User: The target is a bacterial mobilisation domain-containing protein.

Target sequence: MKKIQDKPGGRPAKKRTEKQKKVVSTKLTELQYYAIRKRAGEAGVRISEYVRQAVISAEVIPRLNRQDADAIRKLVGEANNINQLAHRANAGGFALVAVELVKLKDRIVEIINHLSDDWKNKKRKRF

Starting binder: MVSEEVEELIRRANEGDPTAEVELFEILAPDVRELLELLKALLDAFPDIYREIKREFRTVLEALREFIRKAAGGDPELIDRVDRAFDDLFGQ

Predicted structure:
Amino acid sequence: MKKIQDKPGGRPAKKRTEKQKKVVSTKLTELQYYAIRKRAGEAGVRISEYVRQAVISAEVIPRLNRQDADAIRKLVGEANNINQLAHRANAGGFALVAVELVKLKDRIVEIINHLSDDWKNKKRKRF
Amino acid sequence: MVSEEVEELIRRANEGDPTAEVELFEILAPDVRELLELLKALLDAFPDIYREIKREFRTVLEALREFIRKAAGGDPELIDRVDRAFDDLFGQ
Repeated sequence: MKKIQDKPGGRPAKKRTEKQKKVVSTKLTELQYYAIRKRAGEAGVRISEYVRQAVISAEVIPRLNRQDADAIRKLVGEANNINQLAHRANAGGFALVAVELVKLKDRIVEIINHLSDDWKNKKRKRF
Repeated sequence: MVSEEVEELIRRANEGDPTAEVELFEILAPDVRELLELLKALLDAFPDIYREIKREFRTVLEALREFIRKAAGGDPELIDRVDRAFDDLFGQ
């Protein structure tokens, strides 16, 4: 596994908690690999160091779990009343349906933002 | 911030202004599109749930479109505008 080593050097020994001994691996397409190799070269670092820095600093948009997905599905399913209002077709009917649609959208956004707040709270706790 | 502009359009729509109904639809449809695109990404693991949600939104927006088409009284400009906004949202 010497192919990863960049150059001989006298780096100070790291503390046990600072040693880089856990491995994470994944597969890339050829285009993805070339893009990362190019970026690492532009940054003047070995590709493994580029990947490590990028992963440590990256943020991944969280996916909804099943509980939150089911909550949104049930909330949208309650929109069936909105559809029944739309069938009443009168001048006030459009405005009522539009208002209820906006309310539904806002409630879904609130659920999504709650997840974002939990993620932010975990980050602050690390500090 | 959409709520103040939307509230004004709702007021005019309550007074029977079909142009306000089209304008409201033209504002709402892109907002729904953005929400559905976000939900598609967030529900990547649950594509059946995403499709169910999209179907419910489509049903409501179809009803709003048909309301406008009826209220427009055959005005081809208003009908064309609402149909374009709907097609932009649900795409083909």

All structures and binding effects discussed here come from computation, not from experiments.

How is the predicted favourability of binding affected by the binder mutations Glu21Tyr and Phe67Leu?

Model: It goes down. Tyr21, in helix 2, meets target Phe94 as the glutamate did. In helix 3, the smaller Leu67 keeps Phe94 and reaches Gly92 but gives up target Ala89, Asn90 and Ala91, which may contribute. The starting design stays.

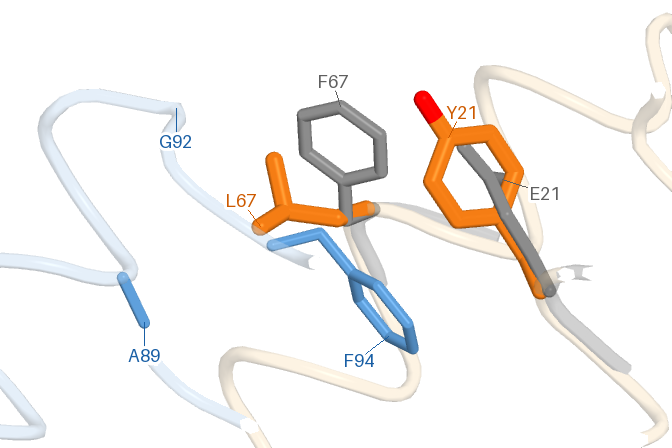
Phe67Leu and Glu21Tyr near target Ala89, Gly92 and Phe94, with old side chains gray, new ones orange and target residues blue. Only one of the repeated predictions is pictured each time, with dashes for its possible hydrogen bonds; the discussion ignores those that don't recur across predictions.

User: Up, down, or flat: predicted binding after Phe25Tyr and Ile68Tyr?

Model: Sharply down. Binder Ile68 rests against target Phe94, and Phe25 grazes it. Hydroxyl groups and added bulk may suit that nonpolar patch poorly, but the mutant cannot be placed reliably.

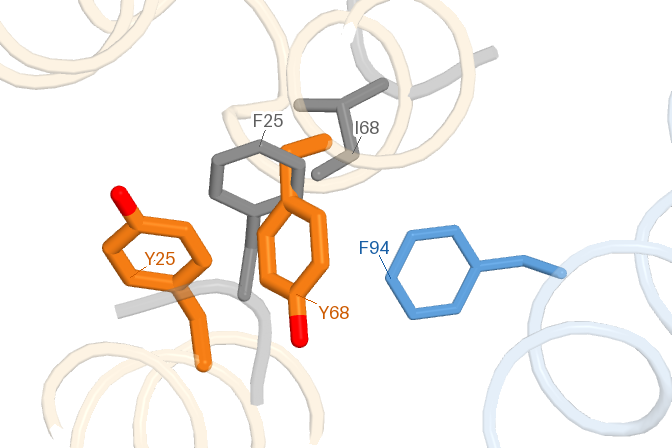
Ile68Tyr and Phe25Tyr beside target Phe94.

User: Assume Glu21Lys and Thr59Met were introduced. Is binding predicted to drop?

Model: Yes, it is predicted to drop. One mutation reverses a charge beside target Phe94; the other enlarges a helix 3 residue that only brushes target Asn83. The new pose is too uncertain to show which matters.

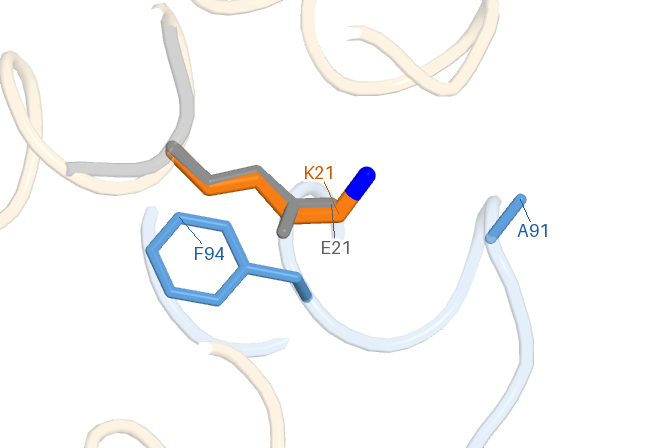
Glu21Lys near target Ala91 and Phe94.

User: Are Val60Leu and Phe67Trp bad news for binding?

Model: Yes, predicted binding suffers. Both enlarge helix 3 side chains, where Val60 meets target Leu101 and Phe67 lies along target Ala89 to Ala91 and Phe94. Crowding is possible, though there is no dependable pose to confirm it.

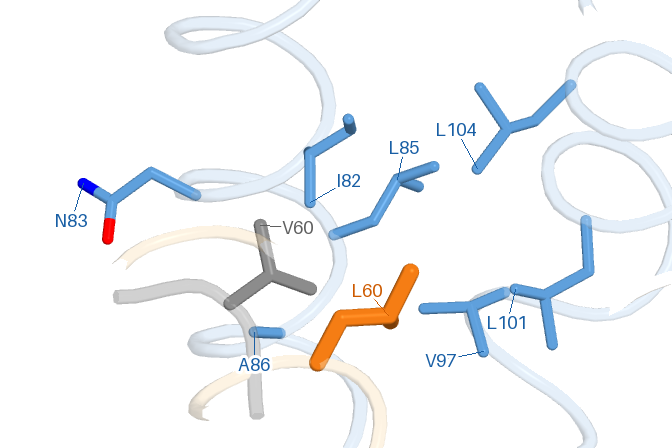
Val60Leu among target Ile82, Leu85, Ala86 and Leu101.

User: Are Leu24Asp and Leu43Lys likely to strengthen binding?

Model: No, they are predicted to weaken it greatly. In helix 2, Leu24 touches target Phe94, and Leu43 touches target Leu64 and Ala69. The new contacts are unresolved, but charges are generally costly to bury against hydrocarbon.

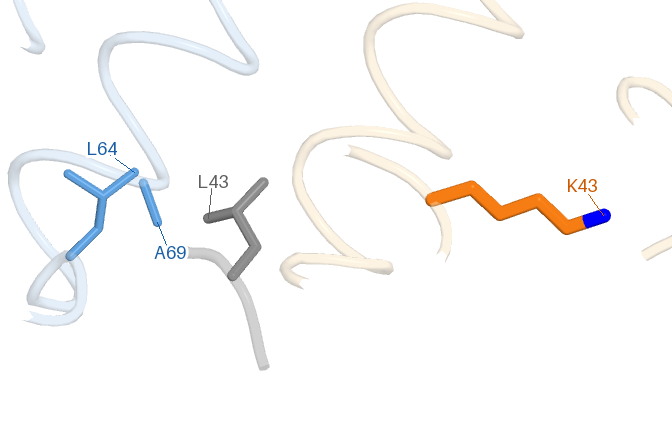
Leu43Lys by target Leu64 and Ala69.

User: Predict the consequence of Glu52Gly and Ile53Met for target engagement.

Model: Probably much weaker engagement, with no trustworthy pose. Both original residues lean on target Arg73, and Ile53 also on Ile72. Glycine removes a side chain and may loosen helix 3, though its effect cannot be separated from methionine's.

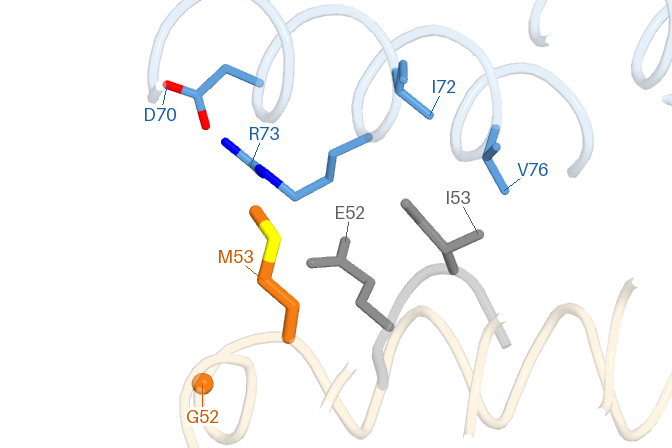
Ile53Met and Glu52Gly near target Ile72, Arg73 and Val76.

User: How do Leu42Tyr and Phe57Val affect the modelled favourability of binding?

Model: It falls steeply. Leu42, late in helix 2, contacts target Leu64 and Ile112 and forms a backbone hydrogen bond with the former. Phe57, in helix 3, sits among target Val76, Leu101, Leu104 and Ile108. Valine may underfill that hydrophobic site and tyrosine crowd the other, but the pose is uncertain.

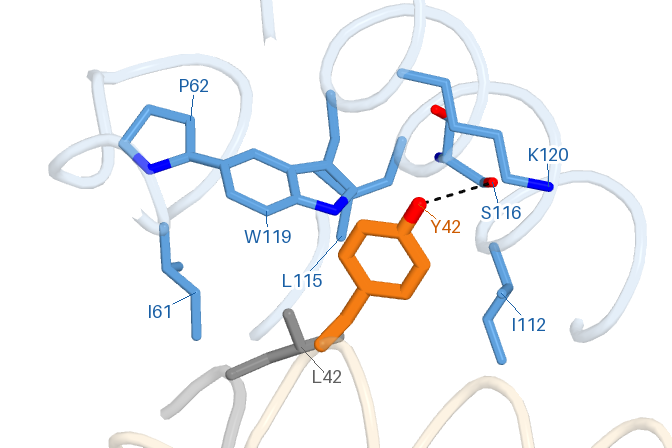
Leu42Tyr near target Ile61, Ile112, Leu115 and Trp119.

User: Up, down, or flat: computed binding after Ala41Ser, Leu42Asn and Phe57His?

Model: Far down. Ala41 has a backbone hydrogen bond to target Arg63, which serine could in principle keep. Asn42 and His57 bring polarity to the hydrophobic sites just described, a plausible cost, although their contacts cannot be determined.

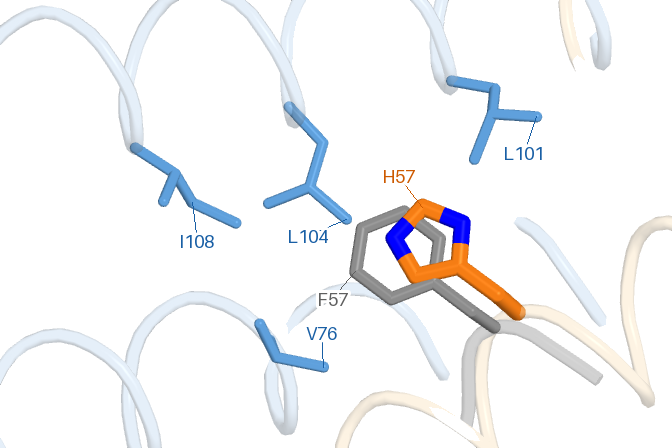
Phe57His among target Val76, Leu101, Leu104 and Ile108.

User: With Asp44Asn and Val60Leu, is binding predicted to drop?

Model: No, it is predicted to rise substantially, and the pose shifts. Binder loop residue 44 loses its salt bridge to target Arg63 and has no lasting contact. Leu60 fits against target Ile82, Leu85 and Ala86, whereas valine met Leu101. The longer side chain may suit this nonpolar patch, but it fared worse alongside Phe67Trp, so credit belongs to the pair. This is now the best design so far.

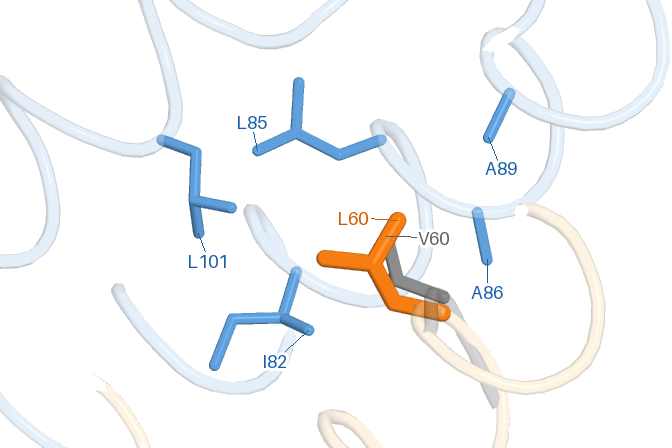
Val60Leu with target Ile82, Leu85, Ala86 and Leu101, the old binder overlaid on the new pose.

User: Building on that, are Ala41Leu, Leu64Gln and Phe67Tyr bad news for binding?

Model: Yes, predicted binding suffers badly. Beforehand, Ala41 touches target Trp119, binder Leu64 covers target Ala89, Gly93 and Phe94, and Phe67 follows target Ala91 to Gly93. Glutamine's amide may be unwelcome on that nonpolar surface, but no reliable pose emerges.

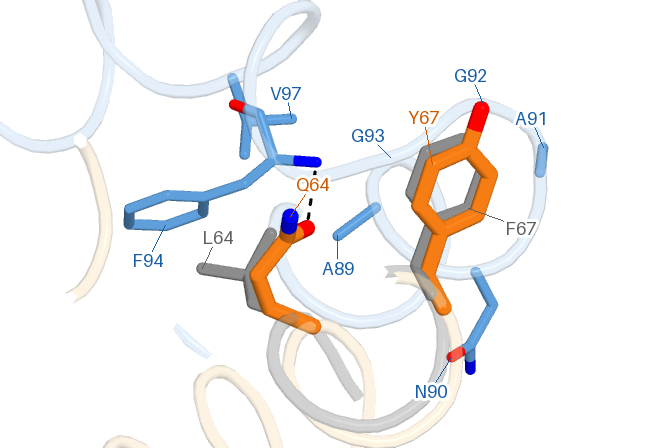
Leu64Gln and Phe67Tyr near target Ala89, Gly93 and Phe94.

User: Are Ala13Ile and Phe67Met likely to strengthen binding?

Model: Yes, the predictions say so. In helix 1, Ala13 only skims target Ala95, while isoleucine reaches both Phe94 and Ala95. Flexible Met67 trades target Ala91 and Gly92 for Ala89 and Phe94, keeping Gly93. Together they may enclose Phe94 better, and this becomes the best design so far.

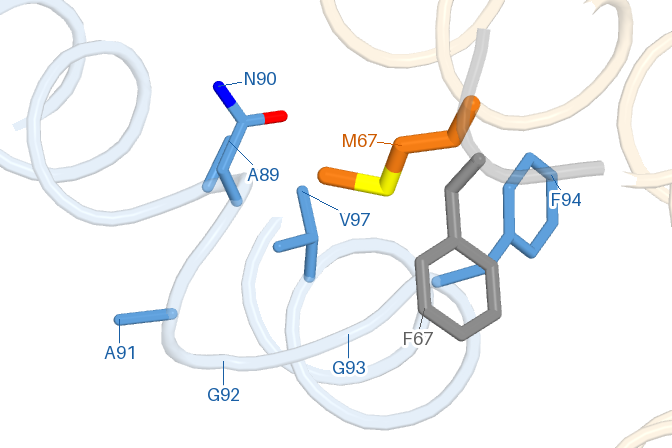
Phe67Met beside target Ala89, Gly93 and Phe94.

User: Predict the consequence of Glu21Asp, Phe25Leu and Asp48Glu for target engagement.

Model: Probably far weaker engagement. Binder Glu21 contacts target Phe94, Phe25 grazes it, and Asp48 has no stable partner. Shrinking the first two might uncover Phe94, but the mutant's placement is too doubtful to tell.

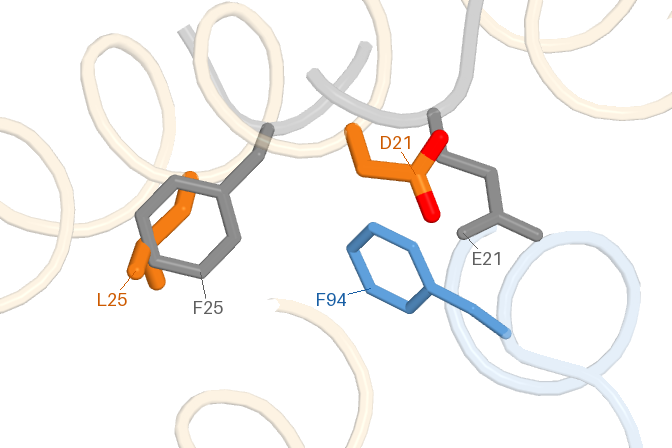
Glu21Asp and Phe25Leu beside target Phe94.

User: What do Asn44Arg, Ala63Val and Leu64Met do to the predicted favourability of binding?

Model: It goes up. Binder Met64 keeps leucine's contacts with target Phe94 and Val97 and extends to Ala98 and Leu101, suggesting that a long, unbranched chain fits well. Val63 only brushes target Ala86, Ala89 and Asn90, and Arg44 skims Lys125. No mutation is isolated, and all three carry forward in the new best design so far.

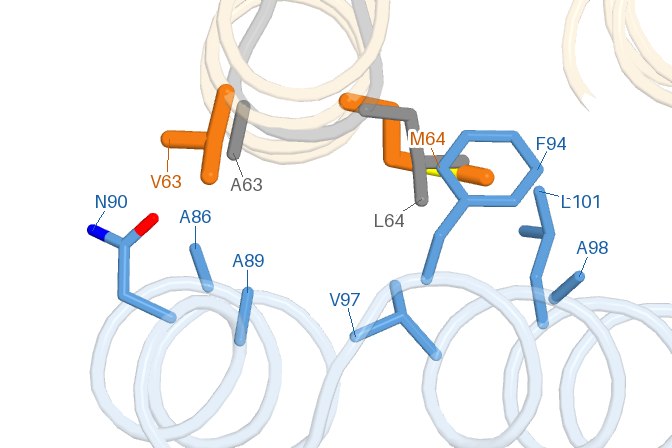
Leu64Met and Ala63Val near target Ala89, Phe94, Val97, Ala98 and Leu101.

User: Up, down, or flat: predicted binding after Leu43Ser and Ile53Leu?

Model: Roughly flat. Ser43 lets go of target Leu75, while Leu53 settles against target Leu75 and Ala79, which isoleucine only grazed. The changes may offset each other, and neither is kept.

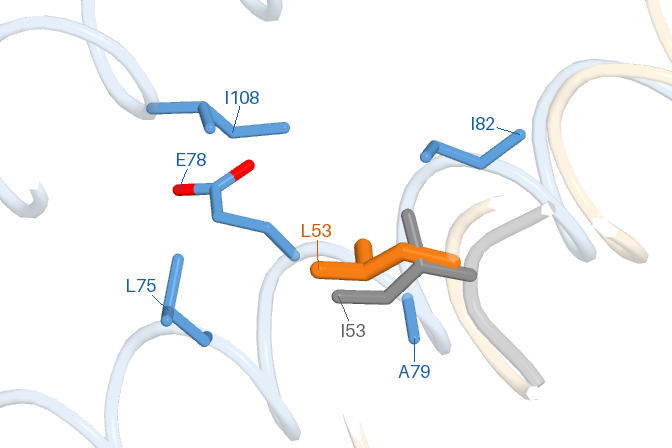
Ile53Leu near target Leu75, Ala79 and Ile82.

User: Suppose Phe57Met and Ile68Leu were introduced. Is binding predicted to drop?

Model: Yes, a drop is predicted. Leu68 still touches target Phe94. Met57 keeps target Ile82 and Leu101 but loses Leu104 and Ile108, so it probably fills the site less well than the ring. New salt bridges from binder Asp31 and Glu34 to target Lys105 apparently do not compensate.

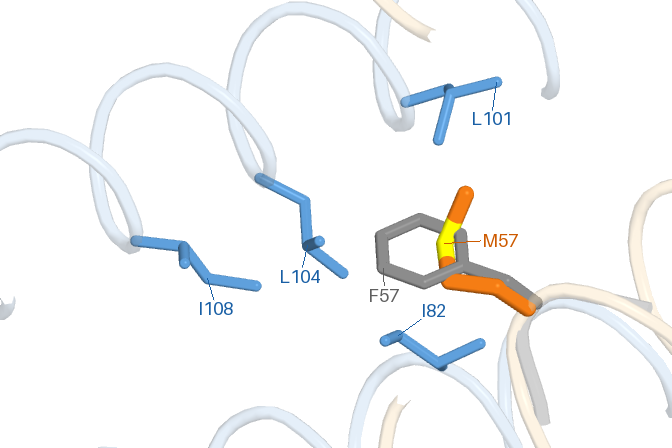
Phe57Met among target Ile82, Leu101, Leu104 and Ile108.

User: Are Ile13Leu, Leu60Ile and Val63Ile bad news for binding?

Model: Yes, predicted binding suffers heavily, and the binder docks differently. Leu13 leaves target Phe94 and Ala95. Ile60 moves from target Ile82, Leu85 and Ala86 to Val97, Glu100, Leu101 and Leu104, and Ile63 just skims Val97. All stay hydrophobic, so shape is the likelier problem.

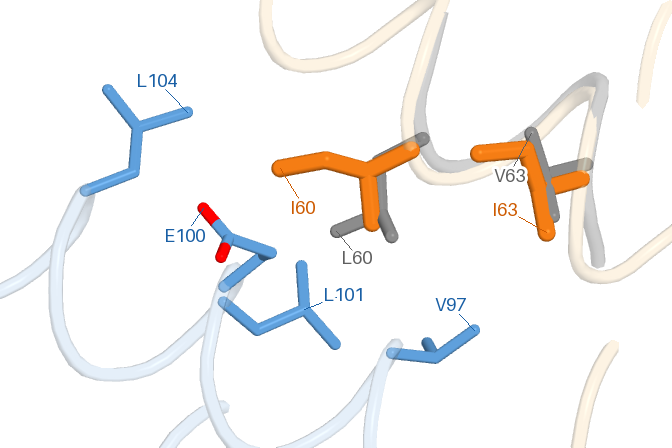
Leu60Ile and Val63Ile near target Val97, Glu100, Leu101 and Leu104, the old binder overlaid on the new pose.

User: Are Leu43Gln and Met64Ile likely to strengthen binding?

Model: No, they probably weaken it. Gln43 loses target Leu75, and the shorter, branched Ile64 keeps Phe94 but loses target Val97, Ala98 and Leu101. Lost reach at 64 may matter more, since Ser43 also gave up Leu75 without a net penalty, albeit with Leu53's possible help.

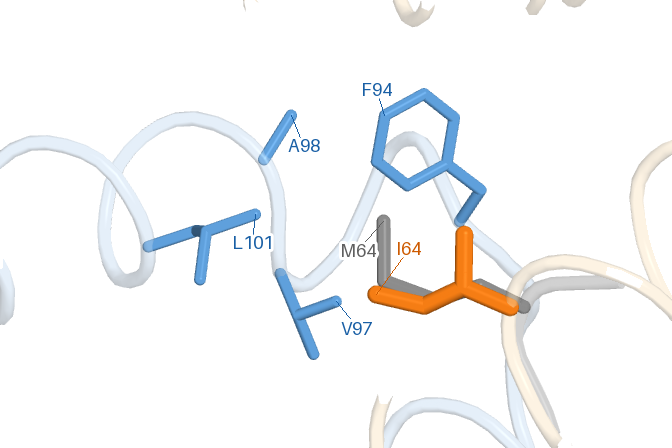
Met64Ile beside target Phe94, Val97, Ala98 and Leu101.

User: Predict the consequence of Ile13Tyr and Ala41Asp for target engagement.

Model: Probably little change. Tyr13 meets target Phe94 and Ala95 as isoleucine does. Ala41 has no steady partner by this stage, and aspartate only grazes target Lys123. Neither mutation is adopted.

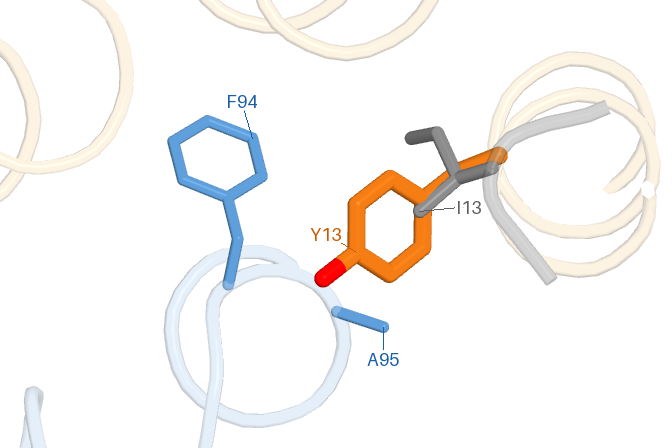
Ile13Tyr against target Phe94 and Ala95.

User: Which design is best overall?

Model: The one carrying Ala13Ile, Asp44Arg, Val60Leu, Ala63Val, Leu64Met and Phe67Met. It is predicted to bind far better than the start, with a confidently modelled interface.

Its sequence: MVSEEVEELIRRINEGDPTAEVELFEILAPDVRELLELLKALLRAFPDIYREIKREFRTLLEVMREMIRKAAGGDPELIDRVDRAFDDLFGQ

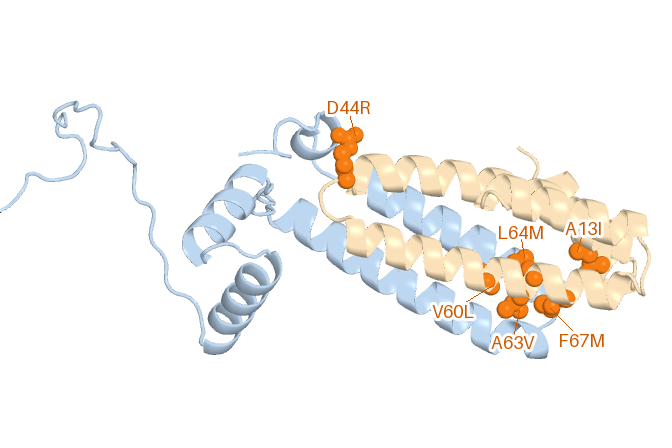
The final complex, with the target pale blue, the binder pale orange and side chains that differ from the start as orange spheres.

User: What does this target want from a binder?

Model: The predictions favor a broad, closely fitted hydrophobic face, though mutations came in groups, so individual preferences are inferences. Target Phe94 is surrounded by binder Ile13, Glu21, Leu24, Phe25, Met64, Met67 and Ile68. Flexible methionines suit 64 and 67, and isoleucine or tyrosine appears acceptable at 13.

Binder position 57 favors phenylalanine, spanning target Ile82, Leu101, Leu104 and Ile108, and 60 favors leucine against target Ile82, Leu85 and Ala86. Helix 2 leucines 35, 38, 39 and 42 cover target Ile108 and Ile112.

The predictions argue against polar replacements at binder positions 24, 42, 57 and 64, smaller residues at 57, isoleucine at 60 or 64, and larger rings at 67. Salt bridges seem secondary: the largest predicted gain comes despite losing one.